# A nanobody against a bacterial DUF4258 domain-containing protein

The nanobody covered a surface of the bacterial DUF4258 domain-containing protein formed by its N-terminal strand and the helices beside it. All structures and binding outcomes here were computed from models of the complex, and none was measured.

Target sequence: MALVFSGHALKRMIIRNIDPQTVASIIAAGTCIAEYRDDKPFPSRLLSGWDGNRPIHVVAATDIENDLEYIITVYEPETGKWDESFTKRRTL

Starting nanobody: EVQLVESGGGLVQPGGSLRLSCAASGRTDSITTMGWYRQAPGKGRELVAGIKRSSGSKGYADSVKGRFTISRDNAKNTLYLQMNSLRPEDTAVYYCAFYRAEIIDGFLIVTLYWGQGTLVTVSS

Predicted starting complex, target first:
Amino acid sequence: MALVFSGHALKRMIIRNIDPQTVASIIAAGTCIAEYRDDKPFPSRLLSGWDGNRPIHVVAATDIENDLEYIITVYEPETGKWDESFTKRRTL
Amino acid sequence: EVQLVESGGGLVQPGGSLRLSCAASGRTDSITTMGWYRQAPGKGRELVAGIKRSSGSKGYADSVKGRFTISRDNAKNTLYLQMNSLRPEDTAVYYCAFYRAEIIDGFLIVTLYWGQGTLVTVSS
Repeated sequence: MALVFSGHALKRMIIRNIDPQTVASIIAAGTCIAEYRDDKPFPSRLLSGWDGNRPIHVVAATDIENDLEYIITVYEPETGKWDESFTKRRTL
Repeated sequence: EVQLVESGGGLVQPGGSLRLSCAASGRTDSITTMGWYRQAPGKGRELVAGIKRSSGSKGYADSVKGRFTISRDNAKNTLYLQMNSLRPEDTAVYYCAFYRAEIIDGFLIVTLYWGQGTLVTVSS
């Protein structure tokens, strides 16, 4: 399995102080909390994981034929919008 | 390519110890991070411990801190996990993983290599 980061995606991760290895571990062992099976050119999913005590969400598109994960976005979810596990949106 | 072979799993009583080994072969020159994952029956895979090649910096899951120690021997291309004070909830198949990071045509490519796993059973 290989993860693909563009220069722009990597720059945003550096600004947010998120290592590529943290993203890789979330792809490998994170909780899948949403799937977007109709996304083009590849289906994508939202994964939740942790960098120490910091919650991290990763959106990745899966090219299953080539065993590649394209990293679309990486962010720290807002505490007020998510439950304590950061896997369910709070209803407002 | 990189091939990983885990060994050292087995049956052990609660409170016991095991040492897992992961022998790496092939093209290991750009490996940046190594780690251990585990998967209990019916559960998702979880990160247990990791170590960065350049700095030697180590990280552990909260559930194993103080009981497990990750280490490596670069001369032998071998990664270790010392597991002490084992508990029944540590029962799982343990996988070692190596991370390769390369820049190809302006993209960062991170490749994960996995072993086939070694079973650890902690039971009375």

Residues are numbered sequentially along each chain, without an antibody scheme. In the starting model, CDR3 of the binder ran along the target strand from Met1 to Ser6, while CDR1, CDR2 and the framework met the stretch from Asp19 to Ala29. Each variant carried one replacement in the parent, meaning the best binder up to that point.

## 1. Val110Pro

Val110 in CDR3 formed a backbone hydrogen bond with target Leu3 and rested against target Phe5. The proline variant was predicted to bind far more weakly and was dropped. It could not be placed reliably on the target. Proline lacks an amide hydrogen and restricts the backbone, so it probably disrupted the pairing between strands.

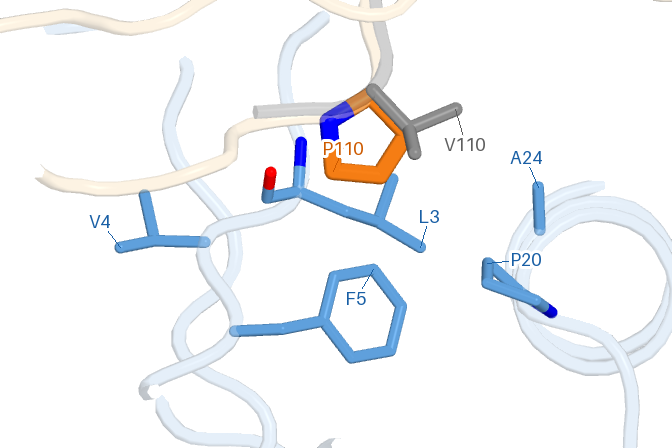
Val110Pro laid onto the parent's pose, with the old side chain gray, the new one orange, and target Leu3, Val4, Phe5, Pro20 and Ala24 blue. The close-ups each come from a single predicted structure, whose polar contacts are dashed; the text follows the consensus of the predictions, so the two can differ.

## 2. Leu108Ile

Leu108, also in CDR3, paired its backbone with target Phe5 and nestled among target Phe5, Leu10 and Pro20. Isoleucine scored far below the parent, which was retained. No dependable binding mode emerged. Since the two side chains share size and hydrophobicity, branching next to the backbone may have spoiled the fit.

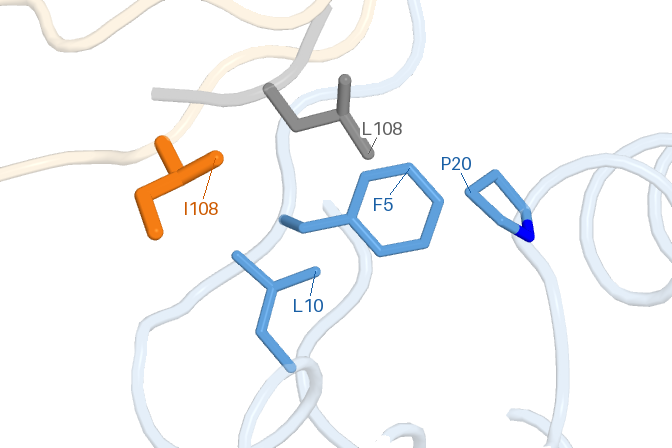
Leu108Ile with target Phe5, Leu10 and Pro20.

## 3. Leu108Val

Valine shortened the same binder leucine, which lay against target Phe5, Leu10 and Pro20. Predicted affinity fell sharply, and leucine stayed. The modeled arrangement was uncertain, but valine branches as isoleucine does and probably could not reach as far into this hydrophobic patch.

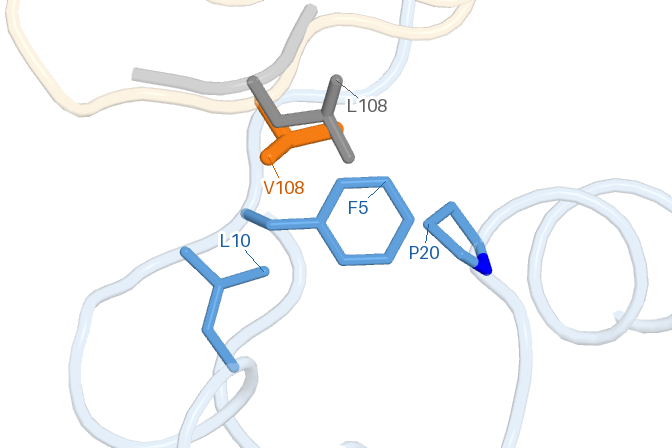
Leu108Val beside target Phe5, Leu10 and Pro20.

## 4. Leu108Arg

Arginine put a long, charged side chain where binder Leu108 met the same nonpolar cluster. This replacement was expected to reduce affinity greatly and was not kept. The binder found no convincing position, plausibly because burying a charge without a partner is costly.

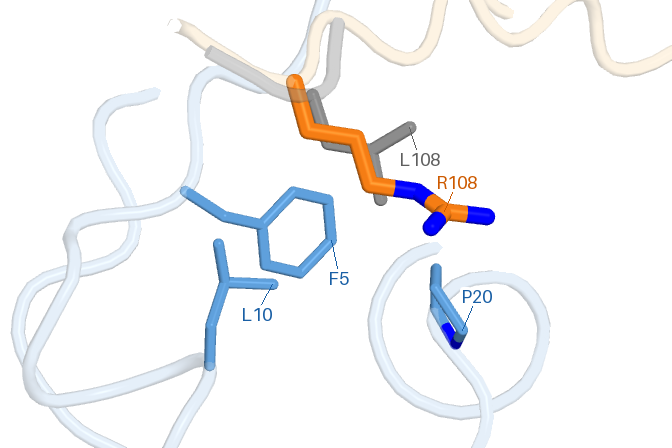
Leu108Arg and target residues Phe5, Leu10 and Pro20.

## 5. Tyr99Phe

Tyr99 in CDR3 touched Ala24 on a target helix, and phenylalanine removed only its hydroxyl. The variant was predicted to bind more tightly and became the parent. Phe99 contacted target Ser25 as well as Ala24, although binder Tyr37 lost its contact with target Ala28. A ring with no polar group to accommodate may have settled more easily against the helix.

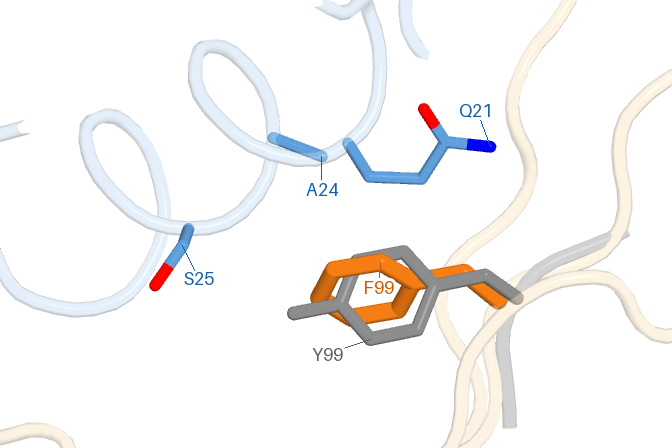
Tyr99Phe with target Gln21, Ala24 and Ser25.

## 6. Thr33Glu

Thr33 in CDR1 lay against target Gln21. Glutamate scored below the parent and was set aside. It still touched Gln21, but binder Phe99 no longer reached target Ser25. The longer, charged side chain may have disturbed the neighboring packing.

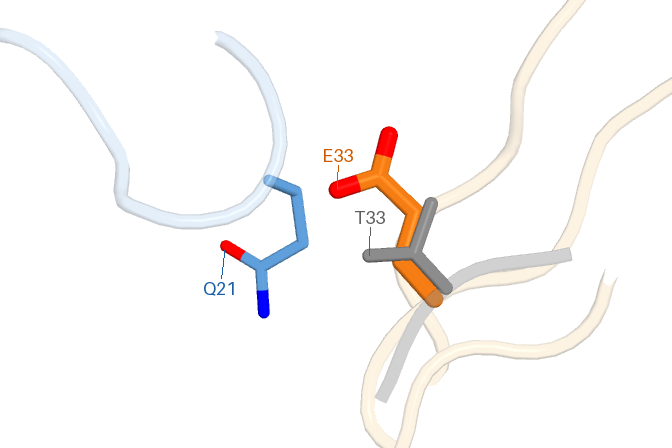
Thr33Glu next to target Gln21.

## 7. Phe107Tyr

Tyrosine added a hydroxyl to Phe107 in CDR3, whose ring contacted target Val4 and Ser6. Predicted binding was essentially unchanged, so phenylalanine remained. Tyr107 made the same contacts, suggesting that the hydroxyl had room but nothing to contribute.

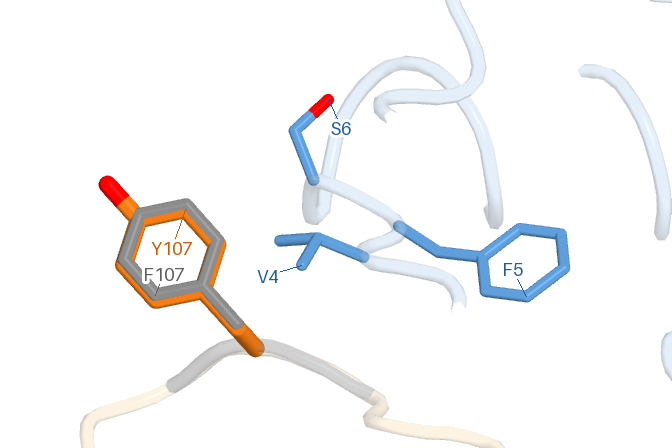
Phe107Tyr with target Val4, Phe5 and Ser6.

## 8. Val110Thr

Threonine swapped a methyl for a hydroxyl on binder Val110, which paired with target Leu3 and touched target Phe5. The variant scored far below the parent and was discarded. Its placement on the target was unreliable. Threonine resembles valine in shape and suits strands, so the likely cost was a polar group facing a hydrophobic surface.

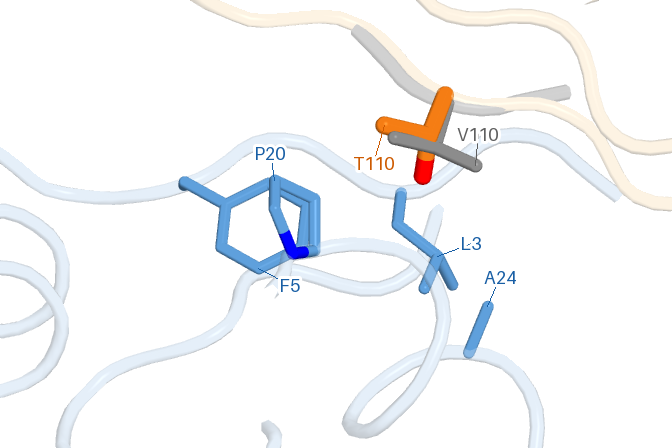
Val110Thr among target Leu3, Phe5, Pro20 and Ala24.

## 9. Phe99Pro

Binder Phe99 leaned on target Ala24 and Ser25. With proline there, binding was predicted to be much weaker, and the parent stood. Pro99 touched target Gln21 instead, and the hydrogen bond from binder Tyr37 to target Ser25 disappeared. Losing the aromatic ring probably left the helix poorly covered, and proline may also have distorted the base of CDR3.

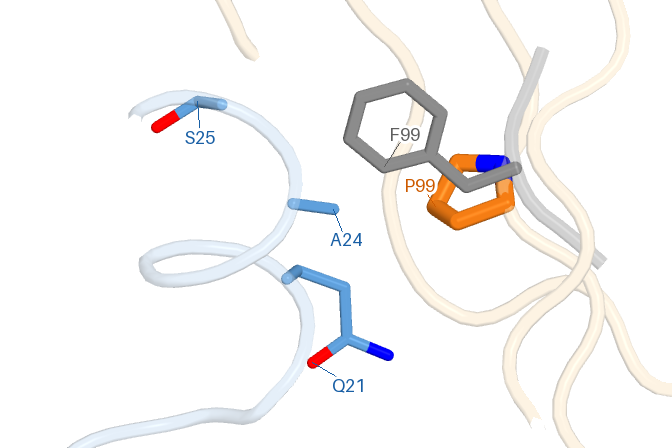
Phe99Pro beside target Gln21, Ala24 and Ser25.

## 10. Leu108Asn

Asparagine, polar but similar to leucine in outline, replaced binder Leu108 at its contact with target Phe5, Leu10 and Pro20. A large loss of affinity was predicted, and leucine was again retained. Modeling gave no trustworthy complex. Together with the earlier replacements, this suggested that the site needed both leucine's shape and its nonpolar character.

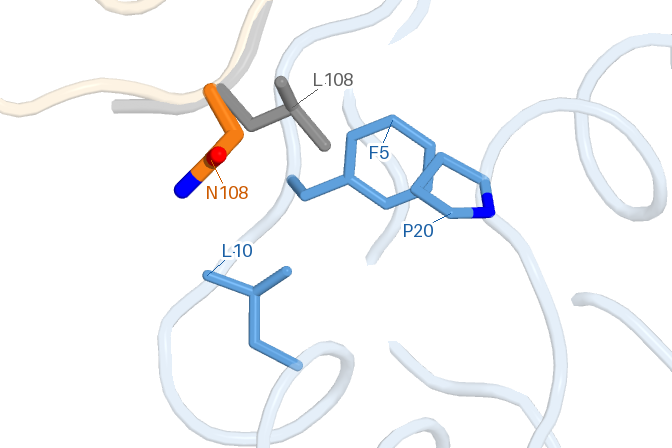
Leu108Asn with target Phe5, Leu10 and Pro20.

## 11. Leu112Met

In the parent, Leu112 of CDR3 shared a backbone hydrogen bond with target Met1 and touched target Met1 and Leu3. Methionine was expected to enhance affinity and was carried forward. Met112 preserved those interactions and also reached target Ala24, while binder Phe107 lost contact with target Val4. The flexible, unbranched side chain probably bridged the target's strand and helix more fully.

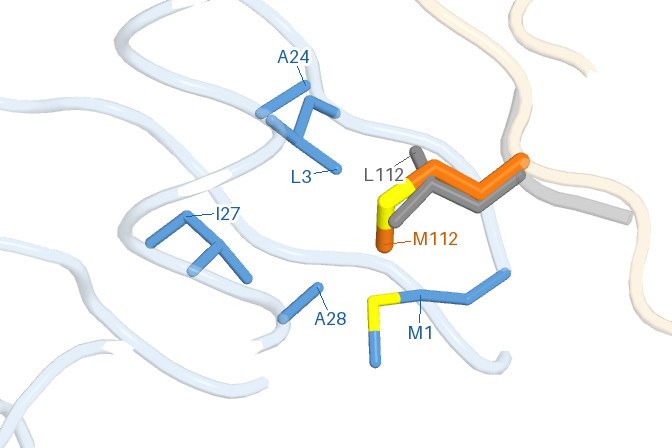
Leu112Met among target Met1, Leu3, Ala24, Ile27 and Ala28.

## 12. Thr111Ala

Thr111 in CDR3 only grazed target Met1 and Ala2. The alanine variant scored below the parent and was not adopted. Ala111 brushed the same residues, so the contacts did not explain the loss. Threonine's greater preference for strands may have helped hold this segment extended.

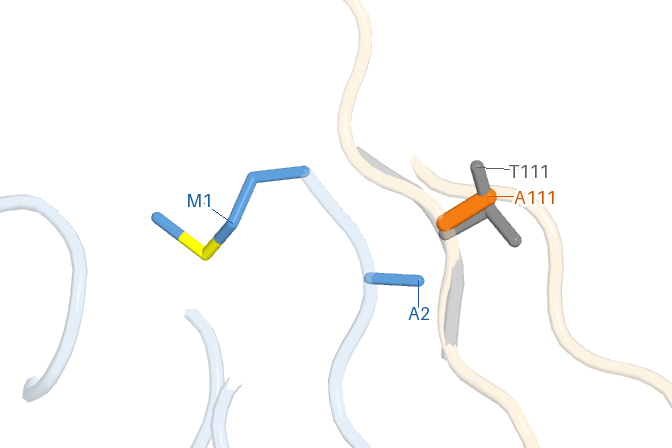
Thr111Ala near target Met1 and Ala2.

## 13. Val110Trp

Tryptophan placed a large aromatic group at binder Val110, the partner of target Leu3 and Phe5. It was predicted to bind far more weakly, leaving valine in place. Yet Trp110 kept both interactions and added contacts with target Pro20, Gln21 and Ala24. Binder Phe107 and Thr111 also gained contacts along the target strand, while framework Arg45 lost its hydrogen bond to the backbone of target Ala28. The bulky ring may have crowded the interface and shifted the binder, outweighing the added contacts.

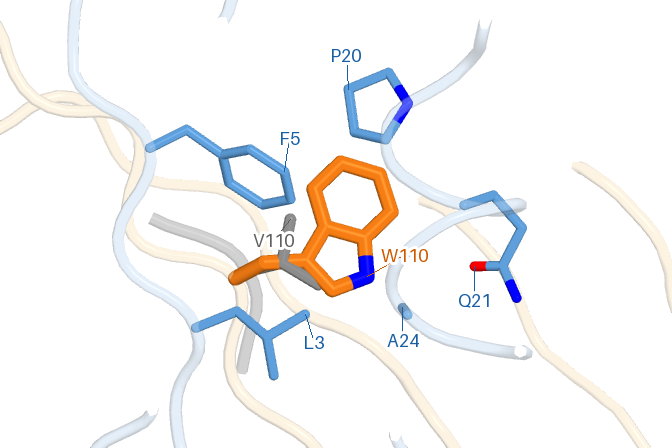
Val110Trp with target Leu3, Phe5, Pro20, Gln21 and Ala24.

## 14. Ala101Ile

Ala101 in CDR3 had no persistent contact with the target. The isoleucine variant scored above the parent and took its place. Ile101 reached target Pro20, and binder Phe107 regained its contact with target Val4. The larger hydrophobic side chain likely filled space that alanine had left open.

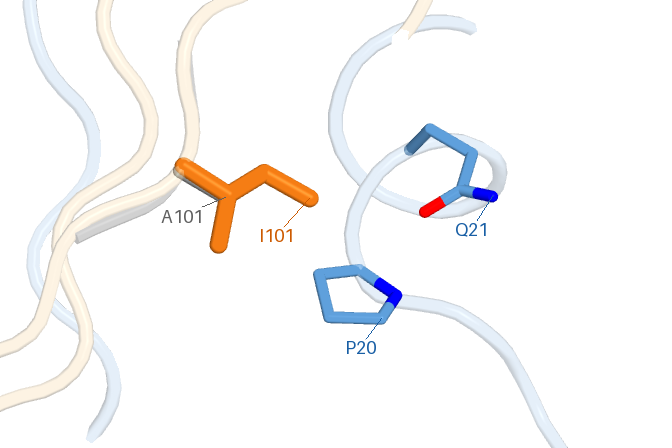
Ala101Ile beside target Pro20 and Gln21.

## 15. Asp29Phe

Asp29 in CDR1 did not consistently touch the target. Phenylalanine left predicted affinity about the same and was not retained. It made no lasting contact either, so the position was probably too distant for even this large chemical change to matter.

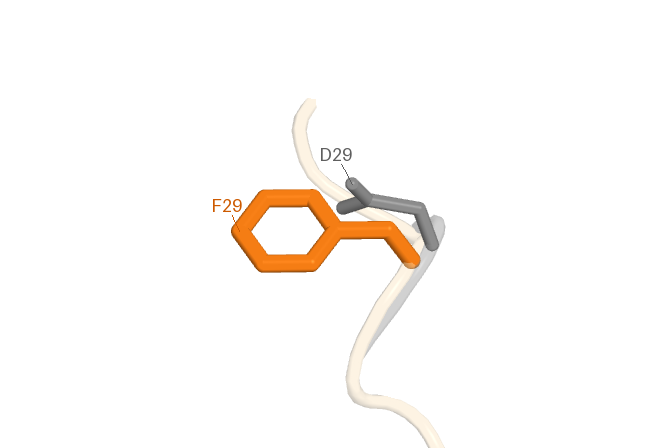
Asp29Phe, with no target residue close enough to draw.

## 16. Asp105Gly

Glycine removed the side chain of Asp105, a CDR3 residue without a regular partner on the target. The variant scored about level with the parent, which was kept. Gly105 also stayed clear of the target, suggesting that neither the charge nor the added flexibility mattered much.

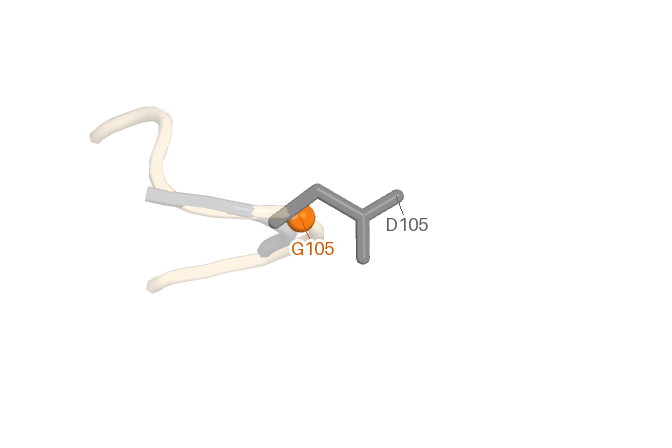
Asp105Gly, with no target residue near enough to show.

## 17. Ile109His

Ile109 in CDR3 sat against target Val4. Histidine made no appreciable difference to predicted binding, and isoleucine stayed. His109 still touched Val4, although binder Phe107 no longer did. Side chains alternate along a strand, so this one probably faced away from the hydrophobic patch used by its neighbors and could tolerate polarity.

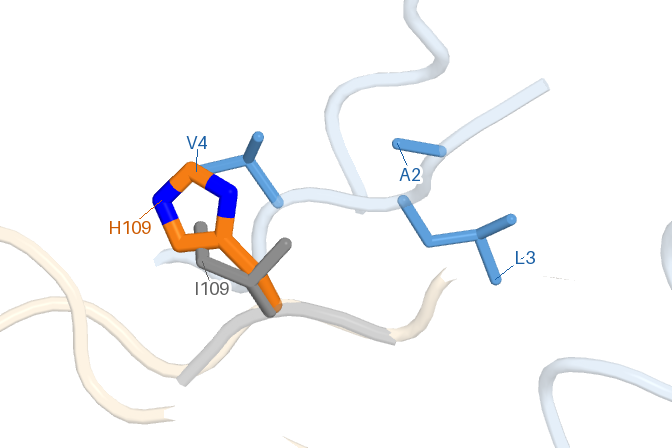
Ile109His with target Ala2, Leu3 and Val4.

## Final design

The best design carried Tyr99Phe/Ala101Ile/Leu112Met. It was predicted to bind far more tightly than the starting nanobody, and its interface was modeled with confidence.

Final sequence: EVQLVESGGGLVQPGGSLRLSCAASGRTDSITTMGWYRQAPGKGRELVAGIKRSSGSKGYADSVKGRFTISRDNAKNTLYLQMNSLRPEDTAVYYCAFFRIEIIDGFLIVTMYWGQGTLVTVSS

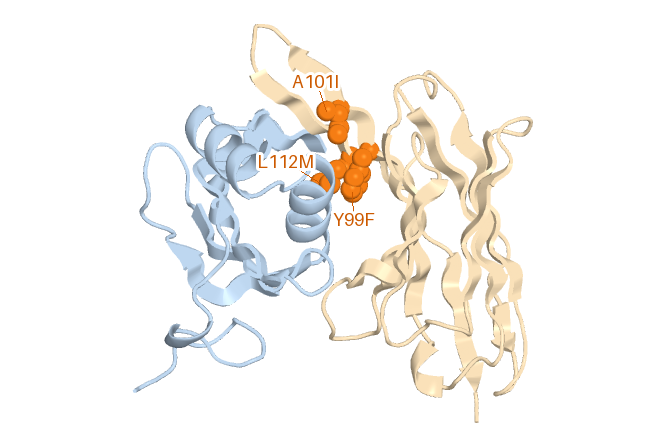
The whole final complex, with the target pale blue, the binder pale orange and the side chains that differ from the start as orange spheres.

## What the predictions favored

The predictions favored an extended CDR3 whose backbone at positions 108, 110 and 112 paired with target Phe5, Leu3 and Met1. Leucine was strongly preferred at binder position 108 and a small, nonpolar valine at 110, while methionine at 112 extended contact to the helix. That helix was best covered by phenylalanine at binder position 99 and isoleucine at 101.

Around this core, binder Lys52 formed a salt bridge with target Asp19, binder Tyr37 and Arg45 hydrogen-bonded to target Ser25 and Ala28, and binder Trp114 touched Ala28. None of these binder positions was varied. The replacements tried at binder positions 29, 105, 107 and 109 were neutral.

In the binder, the models argued against proline at 99 or 110, polar or charged groups at 108, branching next to the backbone at 108, and a hydroxyl or bulky ring at 110. They also favored keeping threonine over glutamate at 33 and over alanine at 111.